Designing a small binder for a DUF3887 domain-containing protein

How do you grip a surface where charged and greasy groups sit side by side? The site on this DUF3887 domain-containing protein spans a helix, strands and loops, mixing acids and bases with leucine, proline and phenylalanine. A binder has to cover the nonpolar parts while compensating polar groups for the water they lose.

Target sequence: MSFSTVDFKVFEKKLASAVDSAGSLDEIEAWLRAQQGVKSVQLTDYLMKSNPPQREFIVEFKMQNGSTVKKIVNIFDLGNRQFEFHELRDE

Starting binder, a 90-residue miniprotein: QLLREVALSEEDNNRFKRYRREMRLYVYAAADEGVPVDDVLAEIDRRFEAFLAELPDLSDEQRRYLRQYADNFRYYKREYLERAAAERAA

The predicted pose of the binder on its target:
């Protein structure tokens, strides 16, 4: 239902695995929205022009103390419907 | 310059997917075990070069793409490993 610091470490590992298995950004977004304690998910317009290109989601989490936290999920777009999670950072 | 998708053969893509999964598992395990950051980075570099050596038919463009991928992967894992090391010291 809500997140703590320990939960973010677990969440990050699960997220990395889910991204490895996903075939689209829509699938990643759906997975994120389905996680308990996630209040909102938005794929941003940001596209880092690098090799590989990078995309970002803004994810809002409900914390155990009742507050909310926004974090950035950074994803490599590897092409051929493959993605790789690289960073969960504070907004 | 617009970024573009690099076309690897199906076989090479499968090898790349396995390599990436194994690297992820290694980095997370090494961080949990407290392996020094520089040792993990050296192992990342060694594994990448071994992976490239398994792909004899890469074009120069494909090789350049994979090296850029590896540079970016290394950058993000260094940041992750430094944070993990800082948390252990706190």
């Amino acid at each position: 239902m809500s997140f703590s610091t320990v939960d973010f470490k677990v969440f990050e590992k699960k997220l990395a695995s889910a991204v490895d298995s996903a075939g689209s950004l829509d699938e990643i977004e759906a997975w994120l929205r389905a996680q308990q304690g996630v209040k909102s998910v938005q794929l941003t317009d940001y596209l880092m022009k690098s090799n590989p290109p990078q995309r970002e989601f803004i994810v809002e989490f409900k914390m155990q103390n009742g507050s909310t936290v926004k974090k950035i999920v950074n994803i490599f777009d590897l092409g051929n419907r493959q993605f790789e999670f690289h960073e969960l950072r504070d907004e | 310059q617009l970024l573009r998708e690099v076309a690897l053969s199906e076989e090479d893509n499968n090898r790349f997917k396995r390599y990436r999964r194994e690297m992820r598992l290694y980095v997370y395990a090494a961080a949990d075990e407290g392996v020094p950051v520089d040792d993990v980075l050296a192992e990342i570099d060694r594994r990448f070069e071994a992976f490239l050596a398994e792909l004899p038919d890469l074009s120069d463009e494909q090789r350049r793409y994979l090296r850029q991928y590896a540079d970016n992967f290394r950058y993000y894992k260094r940041e992750y490993l430094e944070r993990a090391a800082a948390e252990r010291a706190a």

All structures and binding effects here come from computation, with no measurement behind them. Each trial mutates the parent, the best design so far, and is compared with it. Mutations are always in the binder.

What do K17H and F73I do together? Lys17 grazes the target's Asp20 and Gln82, and Phe73 grazes its Glu84.

Prediction: Affinity is expected to hold steady. His17 hydrogen-bonds to the backbone of target Asp20, and Ile73 rests against target Pro52 and Phe76, but the new contacts bring no net gain.

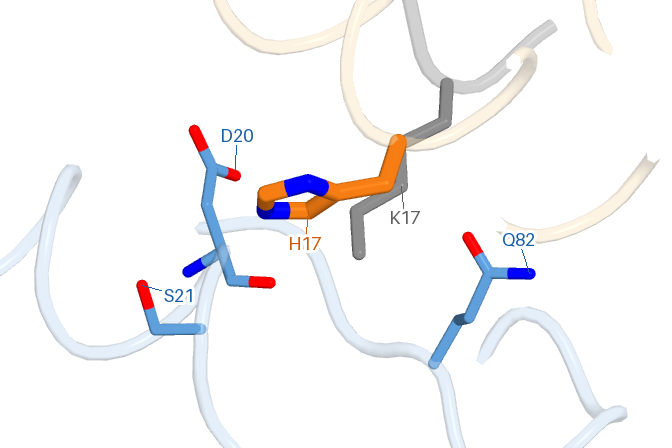
K17H near target Asp20, Ser21 and Gln82, with the old side chain gray, the new one orange and target residues blue. In every panel, a dashed line is a polar contact in that particular model; the description keeps to bonds found in a majority of the models.

How about Y69W with N72F? Tyr69 lies against the target's Leu78 and Glu84, hydrogen-bonding to the latter, while Asn72 bonds to the backbone of target Asn51.

Prediction: Little change in affinity is expected. Trp69 keeps the Leu78 contact and the Glu84 bond, and Phe72 swaps a hydrogen bond for packing on Asn51 and Pro52, perhaps an even trade.

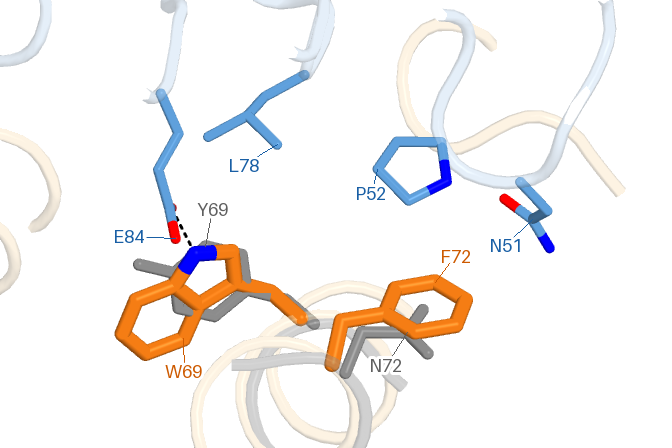
Y69W and N72F overlaid near target Asn51, Pro52, Leu78 and Glu84.

What follows from R24E and R83M? Arg24, in the binder's first helix, touches target Ala16 and forms a salt bridge with target Asp20. Arg83 has no stable contact.

Prediction: The pair is expected to reduce affinity sharply. Glu24 loses the bridge and puts a negative charge near target Glu84, while Met83 makes no lasting contact. Repulsion is a plausible cause, though the mutations are not separated.

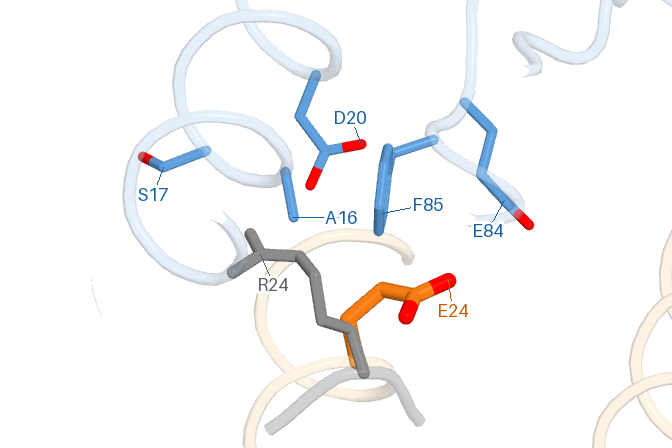
R24E near target Ala16, Asp20 and Glu84.

What does Y76L do? Tyr76, in the binder's third helix, sits against target Phe76 and His86 and hydrogen-bonds to target Gln54.

Prediction: It is expected to reduce affinity. Leucine still reaches Phe76 and His86 but loses the hydrogen bond, and it probably fits these rings less well than a flat aromatic side chain does.

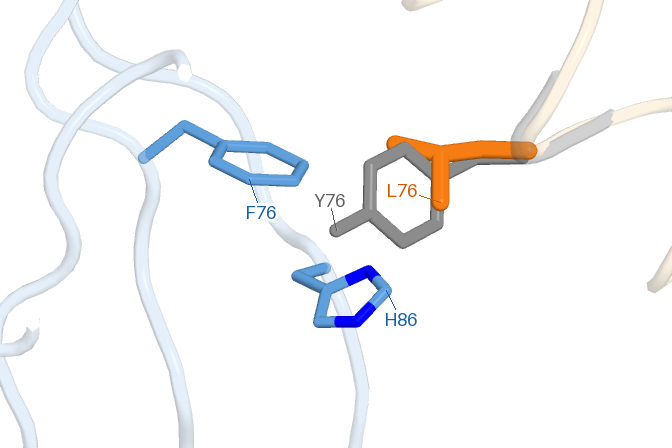
Y76L overlaid near target Phe76 and His86.

What if R20M accompanies Y69W? Arg20 forms salt bridges with target Asp20 and Glu84, bonds to Gln82 and touches Leu78. Tyr69 also contacts Leu78 and Glu84.

Prediction: A large loss of affinity is expected, and the binder has no reliable modelled placement. Since Y69W was tolerated in another pairing, suspicion falls on removing the positive charge between two acids.

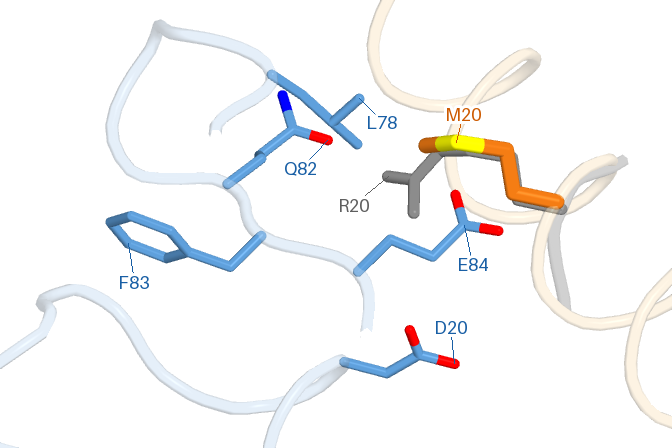
R20M, laid onto the parent's pose, near target Asp20, Gln82 and Glu84.

How does R24M fare, replacing the arginine that meets target Ala16 and Asp20?

Prediction: The mutation is expected to reduce affinity. Methionine only brushes target Ala16 and Phe85. Binder Tyr28 and Phe73 gain contacts, but these apparently cannot replace the salt bridge.

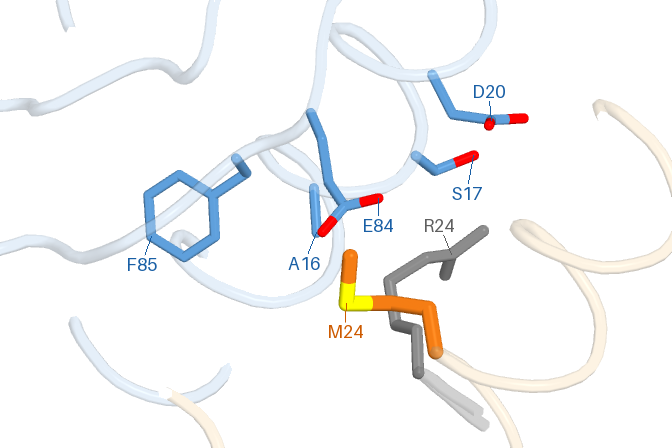
R24M near target Ala16, Asp20 and Phe85.

What about Y65Q? Tyr65, in the third helix, hydrogen-bonds to the backbone of target Leu78.

Prediction: This is expected to reduce affinity greatly. Gln65 finds no stable partner, binder Glu5 stops packing on target Gly79, and binder Arg20 loses its bridge to Asp20. Tyrosine's rigid reach may help seat the wider interface.

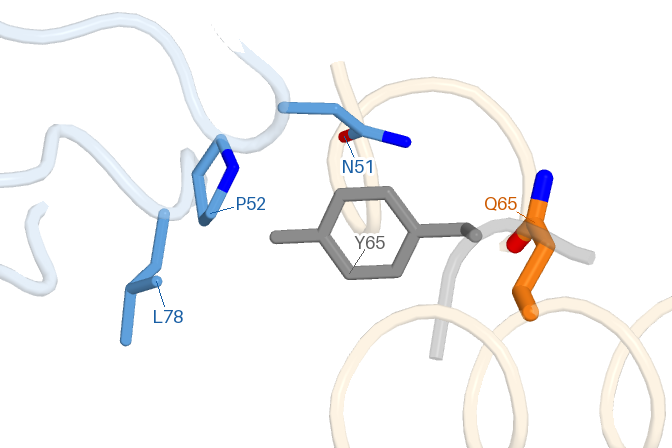
Y65Q near target Asn51, Pro52 and Leu78.

What comes of R21W, where the arginine only skims target Asp20?

Prediction: Lower affinity is expected. Tryptophan also skims Asp20, and binder Lys17 gains a bond to its backbone, but binder Arg20 loses its salt bridge there. The bulky ring may disturb its neighbor.

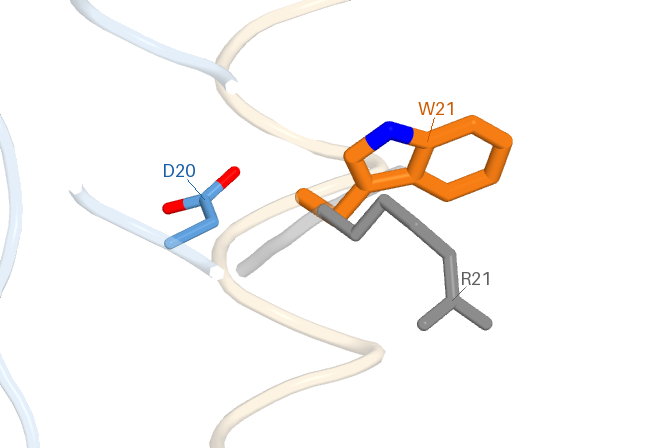
R21W beside target Asp20.

And Y69E with K77Q? Tyr69 contacts target Leu78 and Glu84, whereas Lys77 has no steady partner.

Prediction: Together they are expected to reduce affinity severely, leaving the bound arrangement uncertain. An acid beside Glu84 and one fewer positive charge could both be unwelcome, and the blame cannot be divided.

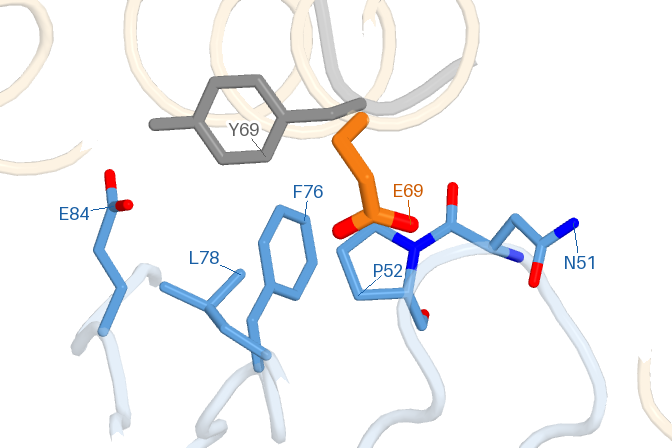
Y69E, laid onto the parent's pose, near target Leu78 and Glu84.

What happens with L3F and R21K? Leu3, in the binder's opening loop, lightly touches target Asn51, and Arg21 lightly touches target Asp20.

Prediction: The pair is expected to enhance affinity, and it becomes the parent. Phe3 nestles against target Asn51, Pro52, Pro53 and Leu78, and its backbone bonds to Asn51. Lys21 remains peripheral. The ring's coverage of a largely nonpolar patch is the likelier explanation, though neither mutation is tried alone.

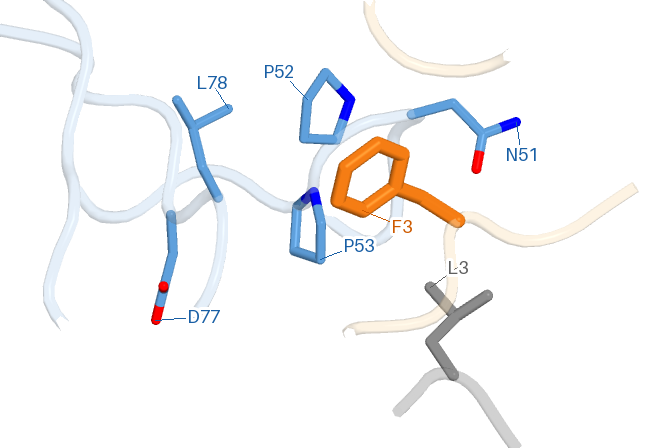
L3F overlaid near target Asn51, Pro52, Pro53 and Leu78.

Does Y26L matter? Tyr26 is in the first helix, without a stable target contact.

Prediction: Affinity is expected to stay about the same. Leu26 likewise stays clear of the target, and binder Arg24's lost touch on target Ser17 seems to cost little.

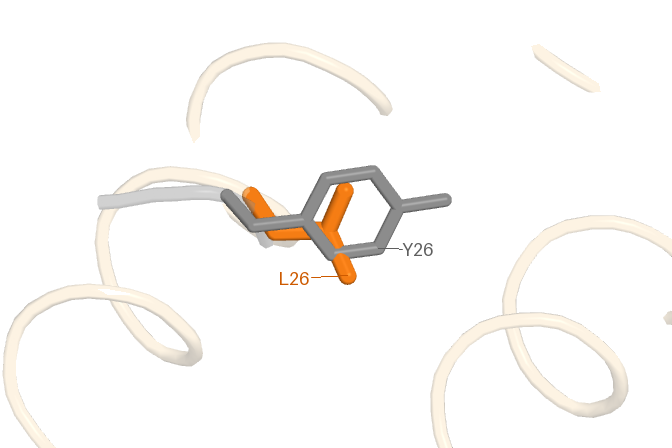
Y26L, with no target residue close enough to draw.

What about Q1F plus Y76R? The backbone of Gln1 bonds to target Asn51, and Tyr76 leans on target Phe76 and His86.

Prediction: The combination is expected to reduce affinity. Phe1 has no lasting contact, and binder Phe3 loses its bond to Asn51. Arg76 keeps Phe76 and bridges to target Glu84 but leaves His86. Either mutation could be responsible.

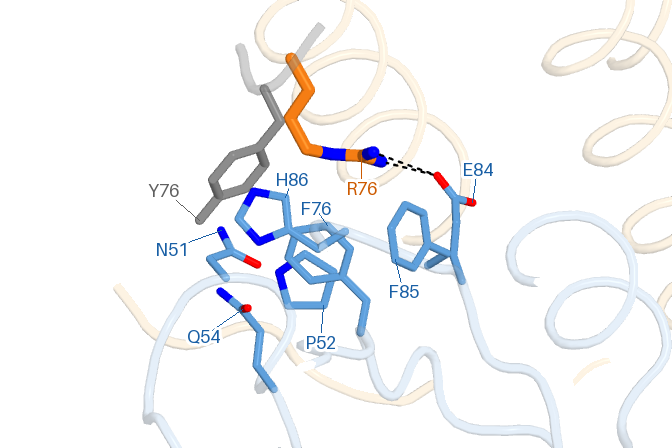
Y76R near target Phe76, Glu84 and His86.

What is the effect of Y80K? Tyr80, in the third helix, holds no steady target contact.

Prediction: No real shift in affinity is expected. Lysine finds no partner either, so this position probably contributes little to the interface.

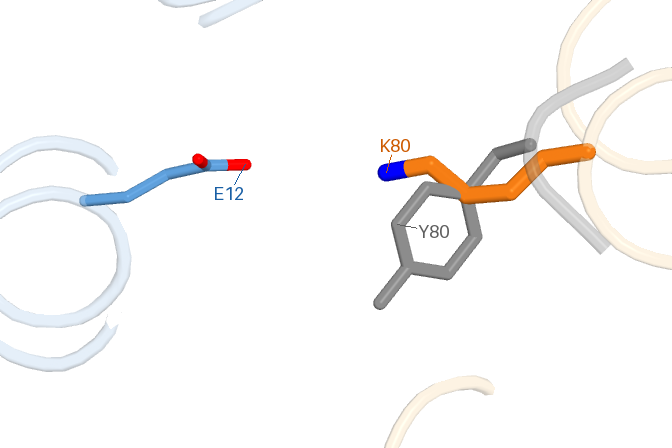
Y80K near target Glu12.

How does R24Y compare? In this parent, Arg24 lies along target Ala16 and Ser17 and pairs with Asp20.

Prediction: A steep drop in affinity is expected. Tyrosine keeps only Ala16, and binder Arg20 loses its links to target Phe83 and Glu84. All three replacements at position 24 remove the positive charge, which suggests that pairing with Asp20 matters.

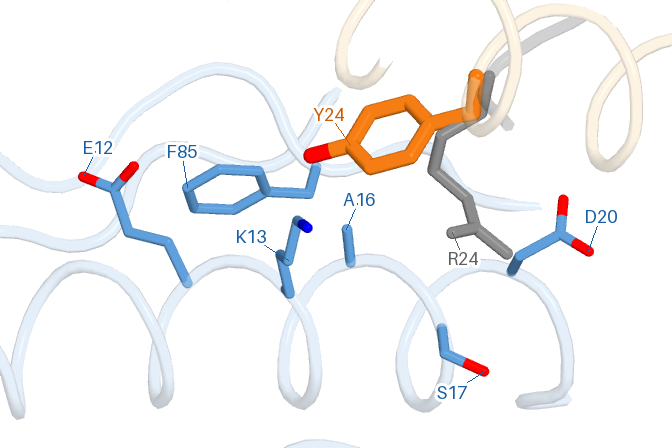
R24Y near target Ala16, Ser17 and Asp20.

What does Y76R do alone, in place of the ring against target Phe76 and His86?

Prediction: It is expected to reduce affinity, even without Q1F. Arginine again gains a bridge to target Glu84 and gives up His86, while binder Arg24 and Asn72 lose packing. The added bridge seems a poor exchange for an aromatic ring.

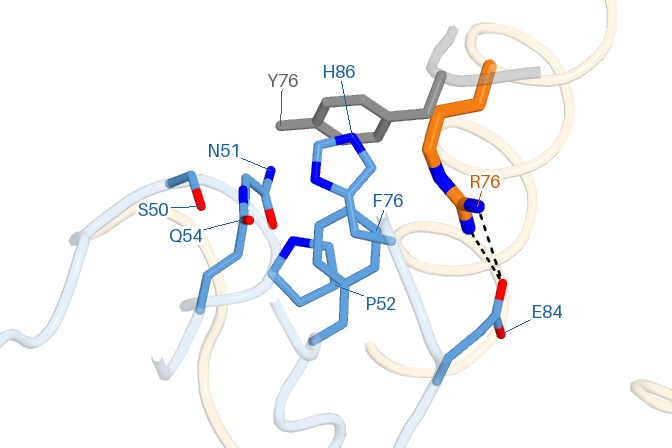
Y76R near target Phe76, Glu84 and His86.

And E5V? Glu5, in the opening loop, rests on target Gly79 and hydrogen-bonds to the backbone of target Asn80.

Prediction: Valine is expected to enhance affinity, and this design takes over as parent. It keeps the Gly79 contact without the hydrogen bond. The contacts alone do not explain the gain, but a nonpolar group may be cheaper to bury here than an acid.

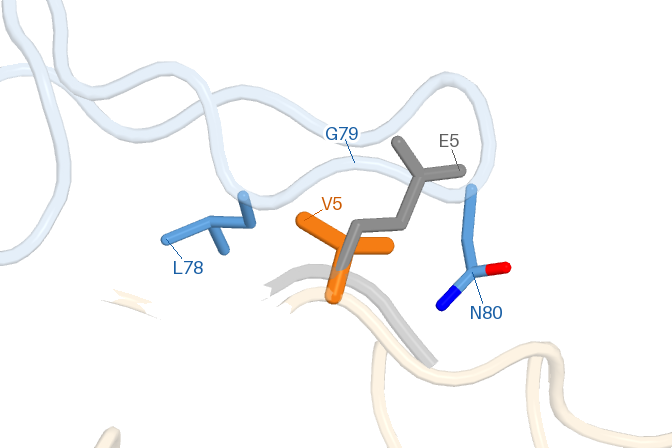
E5V near target Leu78, Gly79 and Asn80.

What results from R20F? Arg20 bridges target Asp20 and Glu84, touches Leu78, and bonds to Gln82 and the Phe83 backbone.

Prediction: The mutation is expected to reduce affinity drastically. Phe20 makes no stable contact, and a new bridge from binder Lys77 to Glu84 does not rescue it. A nonpolar ring presumably cannot serve this cluster of acids and hydrogen-bond acceptors.

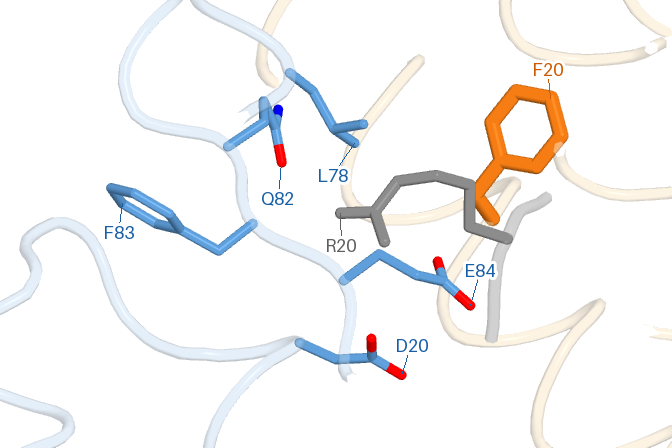
R20F near target Asp20, Gln82, Phe83 and Glu84.

What does Y69A do to a position where tyrosine covers target Leu78 and bonds to Glu84?

Prediction: It is expected to enhance affinity, and it is carried forward. Alanine hardly reaches Leu78, but binder Asn13 now packs on target Gln82, and binder Lys17 bonds to the backbones of target Ser21 and Ala22. Binder Phe3 and Asn72 lose some packing. Large rings are tolerated here, yet a small, uncharged residue may let the first helix settle better.

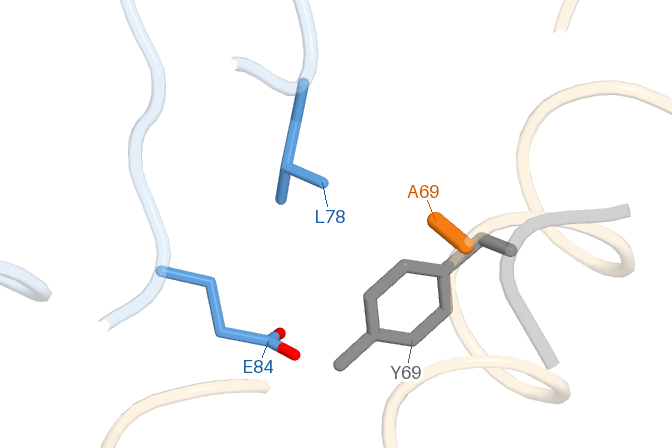
Y69A near target Leu78 and Glu84.

How does Y76F fare, removing the hydroxyl from the tyrosine against target Phe76 and His86?

Prediction: Affinity is expected to be essentially unchanged, so the parent stays. Phenylalanine keeps both contacts. Together with the leucine and arginine results, this suggests that the ring matters more than the hydroxyl.

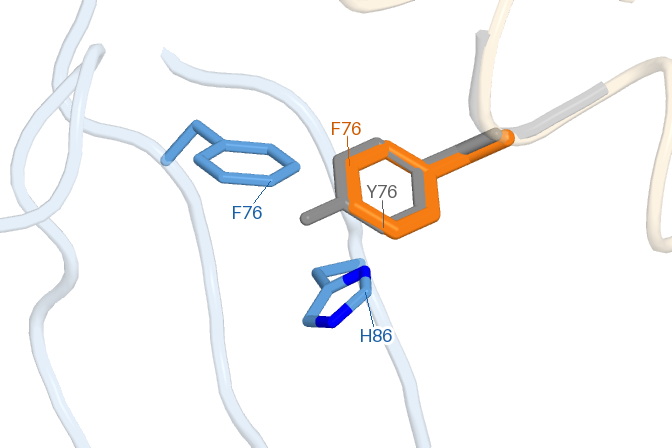
Y76F near target Phe76 and His86.

The best design overall carries L3F, E5V, R21K and Y69A. Its interface is modelled with confidence, and its predicted affinity is far above that of the start.

Final sequence: QLFRVVALSEEDNNRFKRYRKEMRLYVYAAADEGVPVDDVLAEIDRRFEAFLAELPDLSDEQRRYLRQAADNFRYYKREYLERAAAERAA

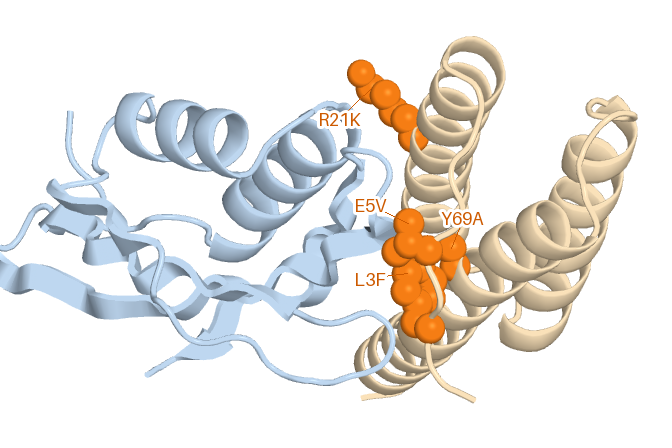
The final complex, with the target pale blue, the binder pale orange and the side chains that differ from the start as orange spheres.

So what does this target want? The predictions favor arginine at binder positions 20 and 24, the first bridging target Asp20 and Glu84 and the second pairing with Asp20. They favor tyrosine at 65, reaching the backbone of target Leu78, and an aromatic ring at 76 against target Phe76 and His86. In the opening loop they favor valine at 5 over target Gly79 and, judging from a paired mutation, phenylalanine at 3 on the patch around Pro52 and Leu78. Position 69 does best with small, neutral alanine, while 26 and 80 appear tolerant.

The predictions argue against removing either key arginine, shortening Tyr65 to glutamine, putting tryptophan at 21, or trading the ring at 76 for leucine or arginine. Acids placed near target Glu84 also look risky, though they appear only in paired mutations. An extra contact is not enough to judge a mutation by, since what happens to its neighbors can matter as much.